Biochemist: The target is an acyl carrier protein from Microbacteriaceae: MTDVLLALKRIISTYSDLPSERVGEASTLAELDVDSIFAVELILEIEQLFGVRLSLDEIVADETLGMLADRIINHS

The starting antibody Fv, numbered sequentially along each chain, is: VH: QVQLQQSGPELVRPGASVKISCKASGYPIEYRPMNWVKQRPGQGLEWIGWILDKLGETKYNEKFKGKATLTVDKSSSTAFMQLSSLTSEDSAVYFCATYRLGRMAYWGQGTTVTVSS VL: DIVMTQAAFSNPVTLGTSASISCRSSKSVVDSNGKTQLYWYLQRPGQSPQLLIYRVSNLESGVPDRFSGSGSGTDFALRISRVEAEDVGVYYCGQLLEYPPTFGTGTKLELK

Computed backbone of the complex, before any changes:
Amino acid sequence: MTDVLLALKRIISTYSDLPSERVGEASTLAELDVDSIFAVELILEIEQLFGVRLSLDEIVADETLGMLADRIINHS
Amino acid sequence: QVQLQQSGPELVRPGASVKISCKASGYPIEYRPMNWVKQRPGQGLEWIGWILDKLGETKYNEKFKGKATLTVDKSSSTAFMQLSSLTSEDSAVYFCATYRLGRMAYWGQGTTVTVSS
Amino acid sequence: DIVMTQAAFSNPVTLGTSASISCRSSKSVVDSNGKTQLYWYLQRPGQSPQLLIYRVSNLESGVPDRFSGSGSGTDFALRISRVEAEDVGVYYCGQLLEYPPTFGTGTKLELK
């Protein structure tokens, strides 16, 4: 829930070197510069944290961080 | 717990090829770019390239195109670098190194390749 | 290619004193998103390189906080506040802004 979104914000902030307040629930993955290489690594980070292995097509550039968090939650 | 274990030293003749390996443990090898780096005395560190198996992508330093070929066997969790047409300039220590979130965080112990003339 | 310039040797230092190692890039290593793609590595004798600092000033996990990084644009420094014997080795800066990634030729830290 909130914990998933917070963890996603931390991963993105660490990768992008942006303060976490600049990484919002409504931010799209494209706006956060999540390219295909980072998307593959993000799948692994999500699995490590939440035990959910997403497929690459479940990392959608036009979706927001909030939508990705919901997808992770609904996977479990 | 991520570890990269490289194959042992190689002594080879000019004109031959050599294939060195890098076994990854602690993560699925196909999900992170595996880099290869050359170190010669006095030359410092030179990046050769990387392979990201999940995307089927490789990237090479132009200097090493035609010299190095990078592959991954995910069933054995092992990355390989083949060096062809060896010369004395290829005598070096070669490292594998894994990217993690944009940085080369994990390094193998190095493989010494010696090309005897 | 971006050339990374380092002096081959630091000034010799006494244990417990501070040391500073400089690095200069031939062009800016700041990407279009404002990230500065400058990295520091230590290679101890007989060992592989160890990442110390990523993106100028971020300390890699497990690295002692006596290490710090600073700089901007093209001029960067690594500082060691209380040099210990285990800090002996060659320090490399590297850039990951452009392909190919490039490294400095290394600065050897020597104890007096």
């Amino acid at each position: 829930m909130t914990d998933v979104l917070l963890a996603l914000k931390r991963i993105i902030s660490t990768y992008s070197d942006l303060p976490s307040e600049r990484v919002g629930e409504a931010s799209t993955l494209a706006e956060l510069d999540v390219d295909s290489i980072f998307a593959v690594e993000l799948i692994l980070e999500i699995e490590q944290l939440f035990g959910v292995r997403l497929s690459l097509d479940e990392i959608v550039a036009d979706e927001t961080l909030g939508m990705l968090a919901d997808r992770i939650i609904n996977h479990s | 717990q991520v570890q990269l274990q490289q194959s042992g030293p190689e002594l080879v003749r000019p004109g031959a090829s050599v294939k060195i390996s890098c076994k990854a443990s602690g993560y699925p090898i196909e999900y992170r770019p595996m880099n290869w780096v050359k170190q010669r005395p006095g030359q410092g560190l030179e990046w050769i390239g990387w392979i990201l198996d999940k995307l089927g992508e490789t990237k090479y330093n132009e200097k090493f195109k035609g010299k190095a070929t990078l592959t991954v066997d995910k069933s054995s969790s092992t990355a390989f670098m083949q060096l062809s047409s060896l010369t004395s300039e290829d005598s070096a220590v070669y490292f594998c190194a894994t990217y993690r979130l944009g940085r080369m965080a994990y390094w193998g112990q190095g493989t010494t390749v010696t090309v005897s003339s | 290619d971006i050339v990374m310039t380092q002096a081959a040797f630091s000034n010799p230092v006494t244990l417990g004193t501070s040391a500073s190692i400089s690095c200069r890039s031939s062009k800016s290593v700041v990407d279009s998103n404002g990230k500065t793609q400058l990295y520091w590595y230590l290679q101890r004798p007989g060992q592989s390189p160890q990442l110390l600092i990523y993106r100028v000033s971020n300390l890699e996990s497990g690295v002692p906080d006596r290490f710090s990084g600073s700089g901007s644009g093209t001029d960067f420094a690594l500082r060691i506040s209380r040099v210990e014997a285990e800090d002996v080795g060659v320090y490399y800066c590297g850039q990951l802004l452009e392909y190919p990634p490039t490294f400095g030729t290394g600065t050897k830290l020597e104890l007096k």

Structural biologist: Every structure and binding effect here is computed, not measured.

Biochemist: Take heavy-chain aspartate 53 to glutamate and leucine 101 to isoleucine, with light-chain proline 100 to arginine. Only Leu101, in CDR-H3, steadily touches the target, at Tyr15, Phe38, Glu41 and Glu45. What is the impact on binding strength?

Structural biologist: Predicted binding strength increases, making this design the parent. Ile101 keeps the backbone hydrogen bond to Glu41 but loses Phe38, and the other new residues make no steady contact. Light-chain Tyr99 gains the target's Asp35 and Ile37, which may explain the improvement.

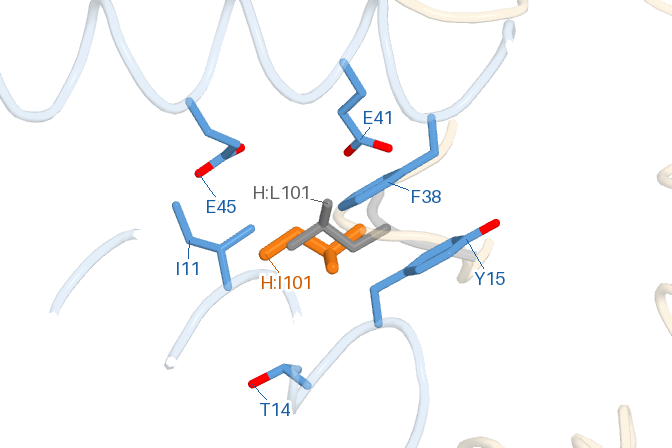
Heavy-chain leucine 101 to isoleucine, old side chain gray and new orange, near target Tyr15, Phe38 and Glu41 in blue. Here and below, any dashes link polar atoms that lie close in one sampled model; the text follows the consensus of the predictions, so the two can differ.

Biochemist: Next come heavy-chain leucine 55 to methionine, tyrosine 99 to threonine and glycine 102 to serine. Leu55, in CDR-H2, lies against target Ser36, Ile37 and Val40; the others graze Glu41. What happens to binding?

Structural biologist: It likely goes up, and this becomes the parent. Met55 retains only Val40, but Thr99 and the Ser102 backbone both hydrogen-bond to Glu41. Satisfying that carboxylate plausibly outweighs the lost packing.

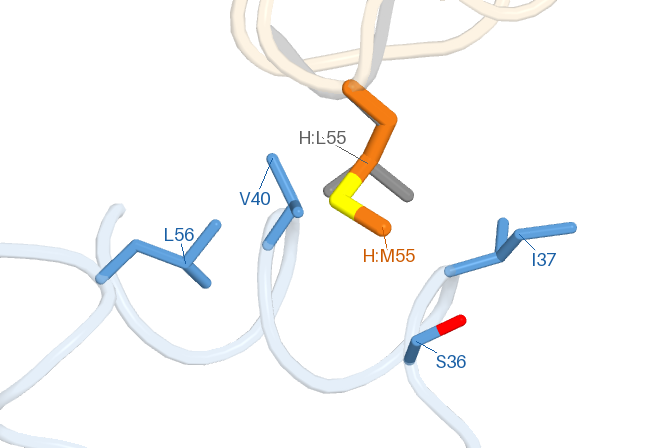
Heavy-chain leucine 55 to methionine, near target Ser36, Ile37 and Val40.

Biochemist: Consider heavy-chain tyrosine 31 to arginine, with light-chain asparagine 33 to aspartate and tyrosine 99 to arginine. On the target, Tyr31 covers Val40, Ile43, Leu44 and Arg53, while Asn33 hydrogen-bonds to Asp33 and Tyr99 to Asp35. Is this a poorer binder?

Structural biologist: Yes, a far poorer one in the prediction, so the parent stays. Arg31 and Arg99 form salt bridges with target Glu47 and Asp35. However, Arg31 gives up Val40 and Ile43 and sits near the positive Arg53, while the new aspartate faces the target's Asp33. Repulsion and lost hydrophobic packing probably dominate.

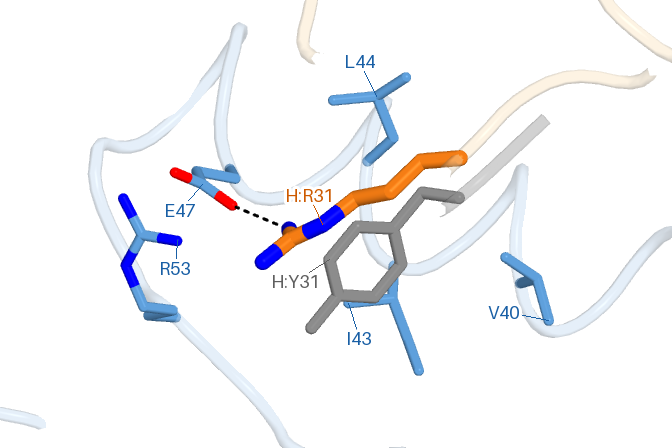
Heavy-chain tyrosine 31 to arginine, near target Leu44, Glu47 and Arg53.

Biochemist: Suppose we swap heavy-chain arginine 32 to histidine and threonine 99 to arginine. Arg32 rests on target Leu44 and pairs with Glu45; Thr99 bonds to Glu41. Would that be an upgrade?

Structural biologist: No, a large predicted downgrade. No reliable binding arrangement emerges, so explanations are tentative. Histidine lacks arginine's reach, and a long, charged residue may not suit threonine's place.

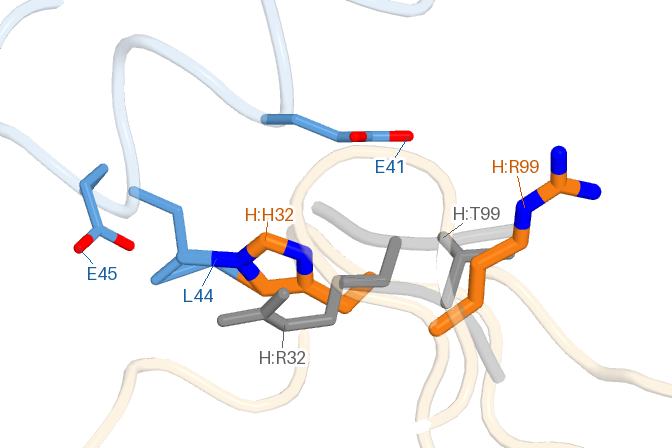
Heavy-chain arginine 32 to histidine and threonine 99 to arginine, near target Glu41, Leu44 and Glu45.

Biochemist: Any penalty from changing those same parent residues differently, arginine 32 to lysine and threonine 99 to glutamate?

Structural biologist: Yes, a heavy predicted penalty, with no trustworthy pose. Lysine preserves the charge, but Glu99 would set a carboxylate beside the target's Glu41, probably replacing a hydrogen bond with repulsion.

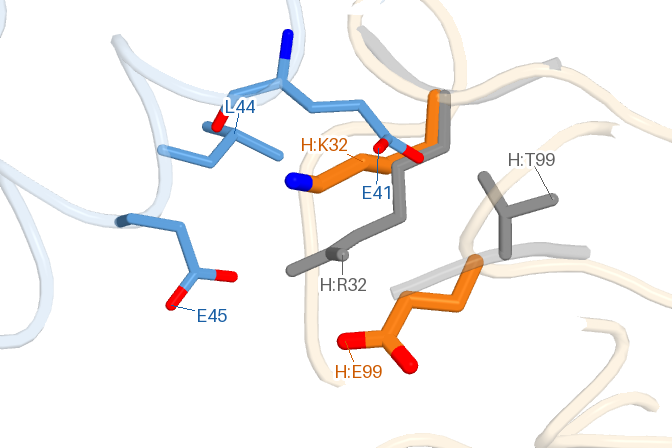
Heavy-chain arginine 32 to lysine and threonine 99 to glutamate, overlaid on the parent's pose near target Glu41 and Glu45.

Biochemist: What is the impact of heavy-chain leucine 52 to serine and threonine 99 to asparagine? Leu52 contacts target Ile37 and Val40, and Thr99 holds Glu41.

Structural biologist: Computed binding strength decreases sharply, and the placement is uncertain. Serine is probably too small and polar for those hydrophobic neighbours, though asparagine could also miss threonine's hydrogen bond.

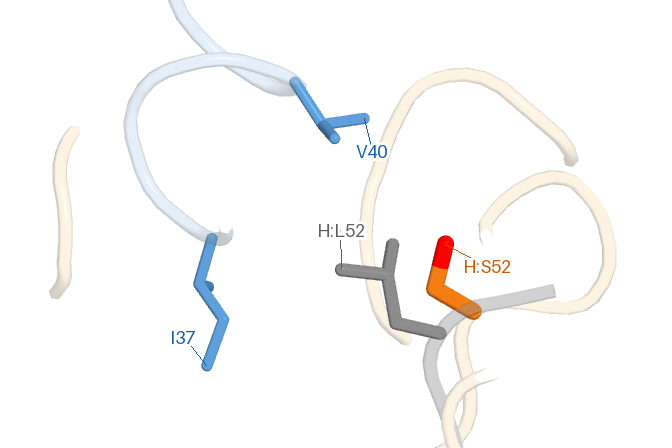
Heavy-chain leucine 52 to serine, overlaid on the parent's pose near target Ile37 and Val40.

Biochemist: Try heavy-chain proline 33 to glycine and arginine 100 to aspartate, with light-chain lysine 35 to glycine. Respectively, they brush target Ile37, pair with Glu45 and lean on Ser16. What happens?

Structural biologist: Binding likely goes far down, with no dependable complex. Asp100 would reverse the charge facing Glu45, and two glycines may loosen the loops.

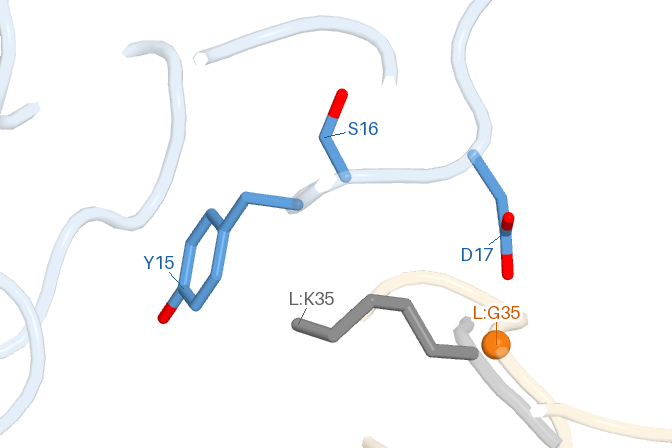
Light-chain lysine 35 to glycine, overlaid on the parent's pose near target Ser16 and Asp17.

Biochemist: Now heavy-chain tyrosine 31 to arginine, arginine 32 to histidine and isoleucine 101 to valine. The first two share target Leu44; in this parent, Ile101 meets Thr14, Tyr15, Phe38 and Glu41. Is it a poorer binder?

Structural biologist: Yes, much poorer as modelled, and its position is unresolved. Arg31 and His32 each appear in an earlier losing design, so valine's smaller size need not be responsible.

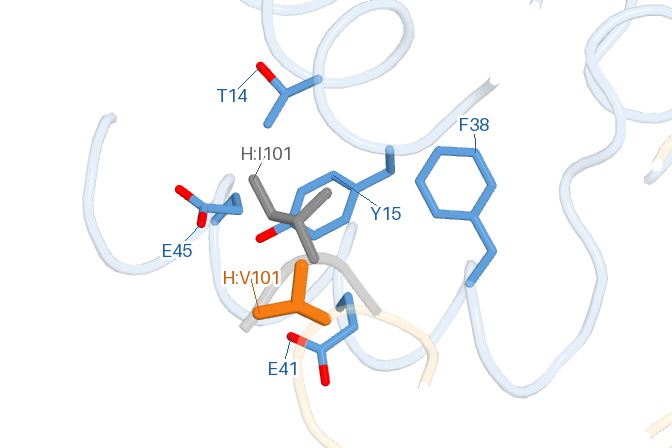
Heavy-chain isoleucine 101 to valine, near target Thr14, Tyr15 and Phe38.

Biochemist: Would heavy-chain arginine 100 to valine with light-chain arginine 55 to leucine be an upgrade? They form salt bridges with target Glu45 and Asp17 respectively, and Arg55 also bonds to the Thr14 backbone.

Structural biologist: No, a predicted downgrade. Val100 only skims Glu41, and Leu55 touches Asp17 without balancing its charge. Losing both salt bridges is the likely cost.

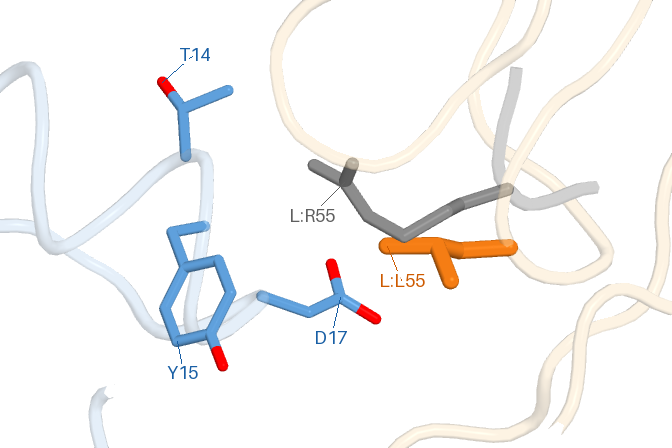
Light-chain arginine 55 to leucine, near target Thr14, Tyr15 and Asp17.

Biochemist: Any penalty from heavy-chain glutamate 30 to tyrosine, tyrosine 31 to isoleucine and isoleucine 101 to histidine? Glu30 hardly reaches target Val40, Tyr31 covers the patch around Leu44, and Ile101 adjoins Tyr15 and Phe38.

Structural biologist: Yes, a severe computed penalty, without a convincing pose. Isoleucine may cover less than the ring does, and histidine may be too polar beside Phe38.

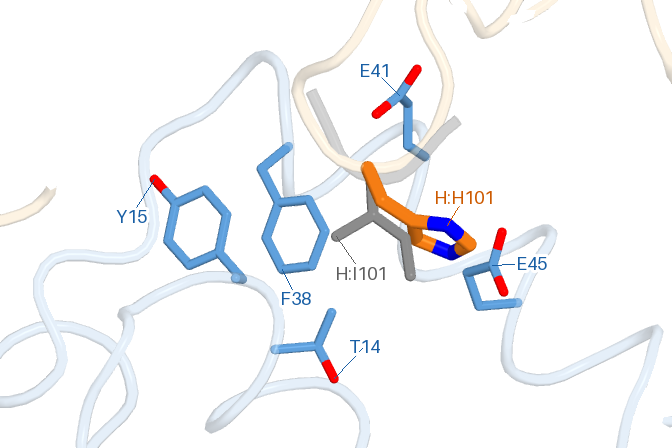
Heavy-chain isoleucine 101 to histidine, overlaid on the parent's pose near target Tyr15 and Phe38.

Biochemist: Take heavy-chain methionine 55 to leucine and serine 102 to leucine, with light-chain asparagine 58 to lysine. Met55 touches target Val40, the Ser102 backbone bonds to Glu41, and Asn58 grazes Asp17. What is the impact?

Structural biologist: Predicted binding strength increases, giving a new parent. Leu102 keeps the backbone bond and nestles against Tyr15, Ile37 and Phe38, Leu55 regains Ser36 and Ile37, and Lys58 pairs with Asp17. Added hydrophobic burial and charge pairing probably both help, even though heavy-chain Arg32 loses its bridge to Glu45.

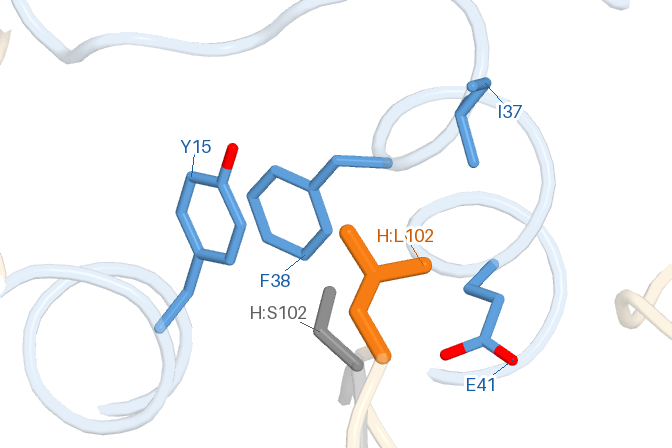
Heavy-chain serine 102 to leucine, near target Tyr15, Ile37, Phe38 and Glu41.

Biochemist: What happens with heavy-chain leucine 102 to histidine, plus light-chain lysine 35 to histidine and arginine 55 to threonine? Leu102 has those hydrophobic contacts, Lys35 now pairs with target Asp33, and Arg55 holds Asp17 and the backbone from Thr14 to Ser16.

Structural biologist: Binding likely drops steeply. His35 finds backbone hydrogen bonds at Ser16 and Asp17, but His102 and Thr55 scarcely reach the target, and heavy-chain Thr99 releases Glu41. The new bonds apparently cannot replace the packing and two salt bridges.

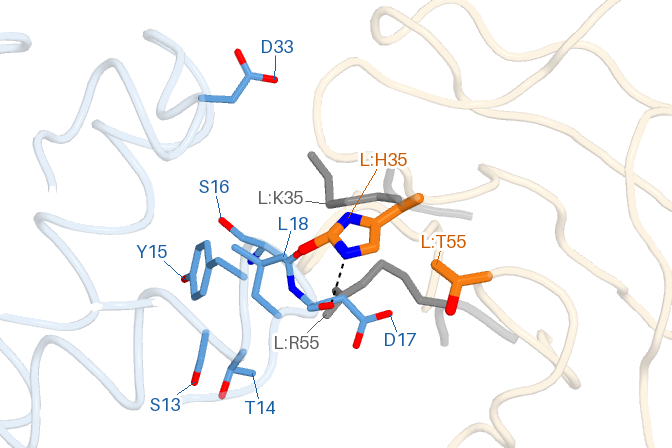
Light-chain lysine 35 to histidine and arginine 55 to threonine, near target Ser16, Asp17 and Asp33.

Biochemist: Consider heavy-chain arginine 100 to methionine, with light-chain lysine 35 to serine and arginine 55 to tyrosine. These pair with target Glu45, Asp33 and Asp17 respectively. Is that a poorer binder?

Structural biologist: Yes, far poorer by prediction, with no settled arrangement. Removing three positive charges probably weakens attraction to this acidic surface.

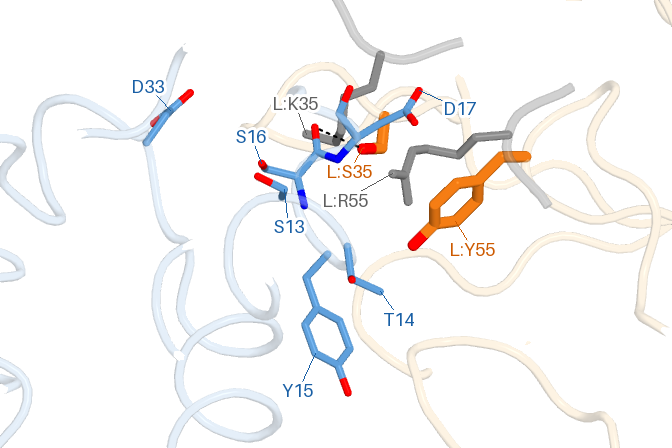
Light-chain arginine 55 to tyrosine and lysine 35 to serine, near target Asp17 and Asp33.

Biochemist: Suppose we swap heavy-chain tyrosine 31 to phenylalanine and light-chain proline 101 to serine. Tyr31 covers target Val40, Ile43, Leu44 and Arg53; Pro101 has no lasting contact. An upgrade?

Structural biologist: Yes, a predicted upgrade, and the new parent. Phe31 keeps the same partners, Ser101 stays off the target, and light-chain Lys35 adds Asp17. Shedding the hydroxyl may suit this largely nonpolar patch, but the contacts don't clearly explain the gain.

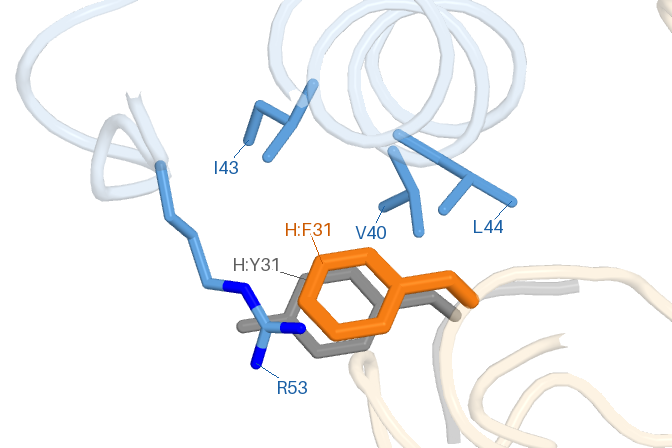
Heavy-chain tyrosine 31 to phenylalanine, near target Val40, Ile43, Leu44 and Arg53.

Biochemist: Any penalty from heavy-chain phenylalanine 31 to histidine, leucine 52 to proline and leucine 102 to serine? Phe31 and Leu52 share target Val40; Leu52 and Leu102 share Ile37.

Structural biologist: Yes, a large one is expected, and no pose is secure. Ser102 is tolerated in an earlier parent, so a more polar ring at 31 or a proline distorting CDR-H2 probably adds to the damage.

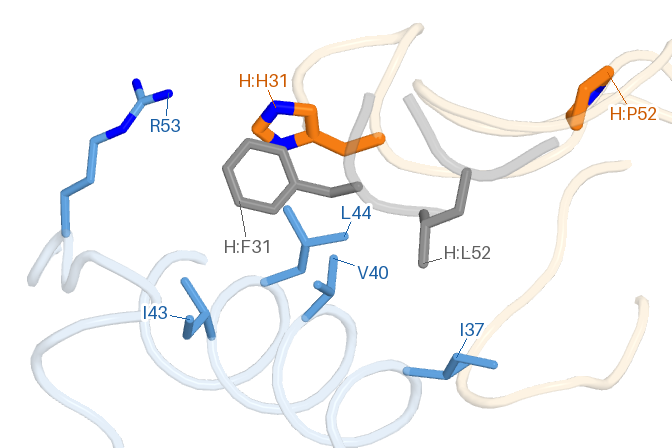
Heavy-chain phenylalanine 31 to histidine and leucine 52 to proline, near target Ile37, Val40 and Leu44.

Biochemist: From those same parent contacts, what is the impact of phenylalanine 31 to glycine, leucine 52 to phenylalanine and leucine 102 to tyrosine?

Structural biologist: Modelled binding strength decreases greatly, with no credible placement. Glycine would uncover the target's Leu44 patch, and the rings may be too bulky where leucines fit.

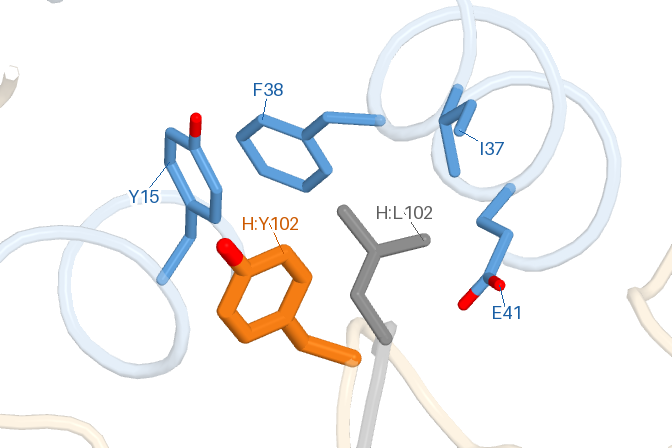
Heavy-chain leucine 102 to tyrosine, near target Tyr15, Ile37 and Phe38.

Biochemist: What happens with heavy-chain isoleucine 101 to leucine and leucine 102 to glycine, plus light-chain tyrosine 99 to asparagine? The first two contact target Tyr15, Phe38 and Glu41; Tyr99 holds Asp35 and Ile37.

Structural biologist: Binding likely goes down. Leu101 keeps most partners apart from Tyr15, but Gly102 loses the packing and the Glu41 bond, and Asn99 loses Asp35 and only brushes Ile37. Those two shortened residues are the likelier cause.

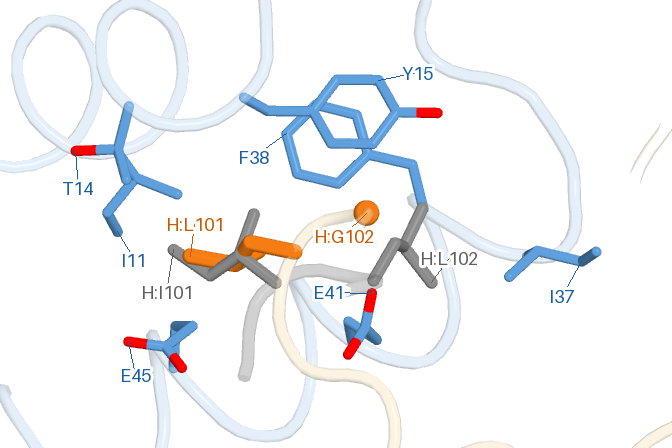
Heavy-chain isoleucine 101 to leucine and leucine 102 to glycine, near target Tyr15, Ile37, Phe38 and Glu41.

Biochemist: Which design is best overall?

Structural biologist: The parent that introduces heavy-chain Phe31 and light-chain Ser101. It also carries heavy-chain Glu53, Thr99, Ile101 and Leu102, and light-chain Lys58 and Arg100. It has a confidently modelled interface and is predicted to bind far better than the start: VH: QVQLQQSGPELVRPGASVKISCKASGYPIEFRPMNWVKQRPGQGLEWIGWILEKLGETKYNEKFKGKATLTVDKSSSTAFMQLSSLTSEDSAVYFCATTRILRMAYWGQGTTVTVSS VL: DIVMTQAAFSNPVTLGTSASISCRSSKSVVDSNGKTQLYWYLQRPGQSPQLLIYRVSKLESGVPDRFSGSGSGTDFALRISRVEAEDVGVYYCGQLLEYRSTFGTGTKLELK

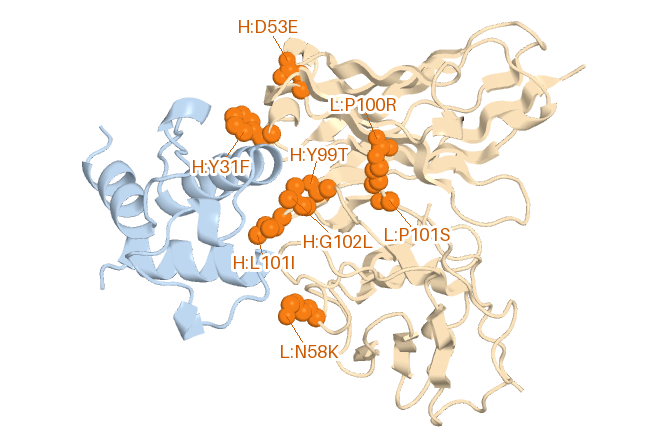
The final complex, target pale blue and binder pale orange, with side chains that differ from the start as orange spheres.

Biochemist: What does this target want from a binder?

Structural biologist: Substitutions come in groups, so individual credit is inferred. The predictions favor hydrophobic heavy-chain residues over the target's helices: an aromatic ring at 31 on Val40, Ile43 and Leu44, Leu52 and Leu55 on Ile37 and Val40, and Ile101 and Leu102 against Tyr15 and Phe38. The target's Glu41 takes hydrogen bonds from heavy-chain Thr99 and the CDR-H3 backbone, and the better designs all keep heavy-chain Arg32 and Arg100.

On the light chain, they favor Lys35, Arg55 and Lys58 facing the target's Asp33 and Asp17, with Tyr99 on Asp35 and Ile37. They argue against placing acids beside the target's carboxylates, stripping away those positive charges, or making the hydrophobic anchors small or polar.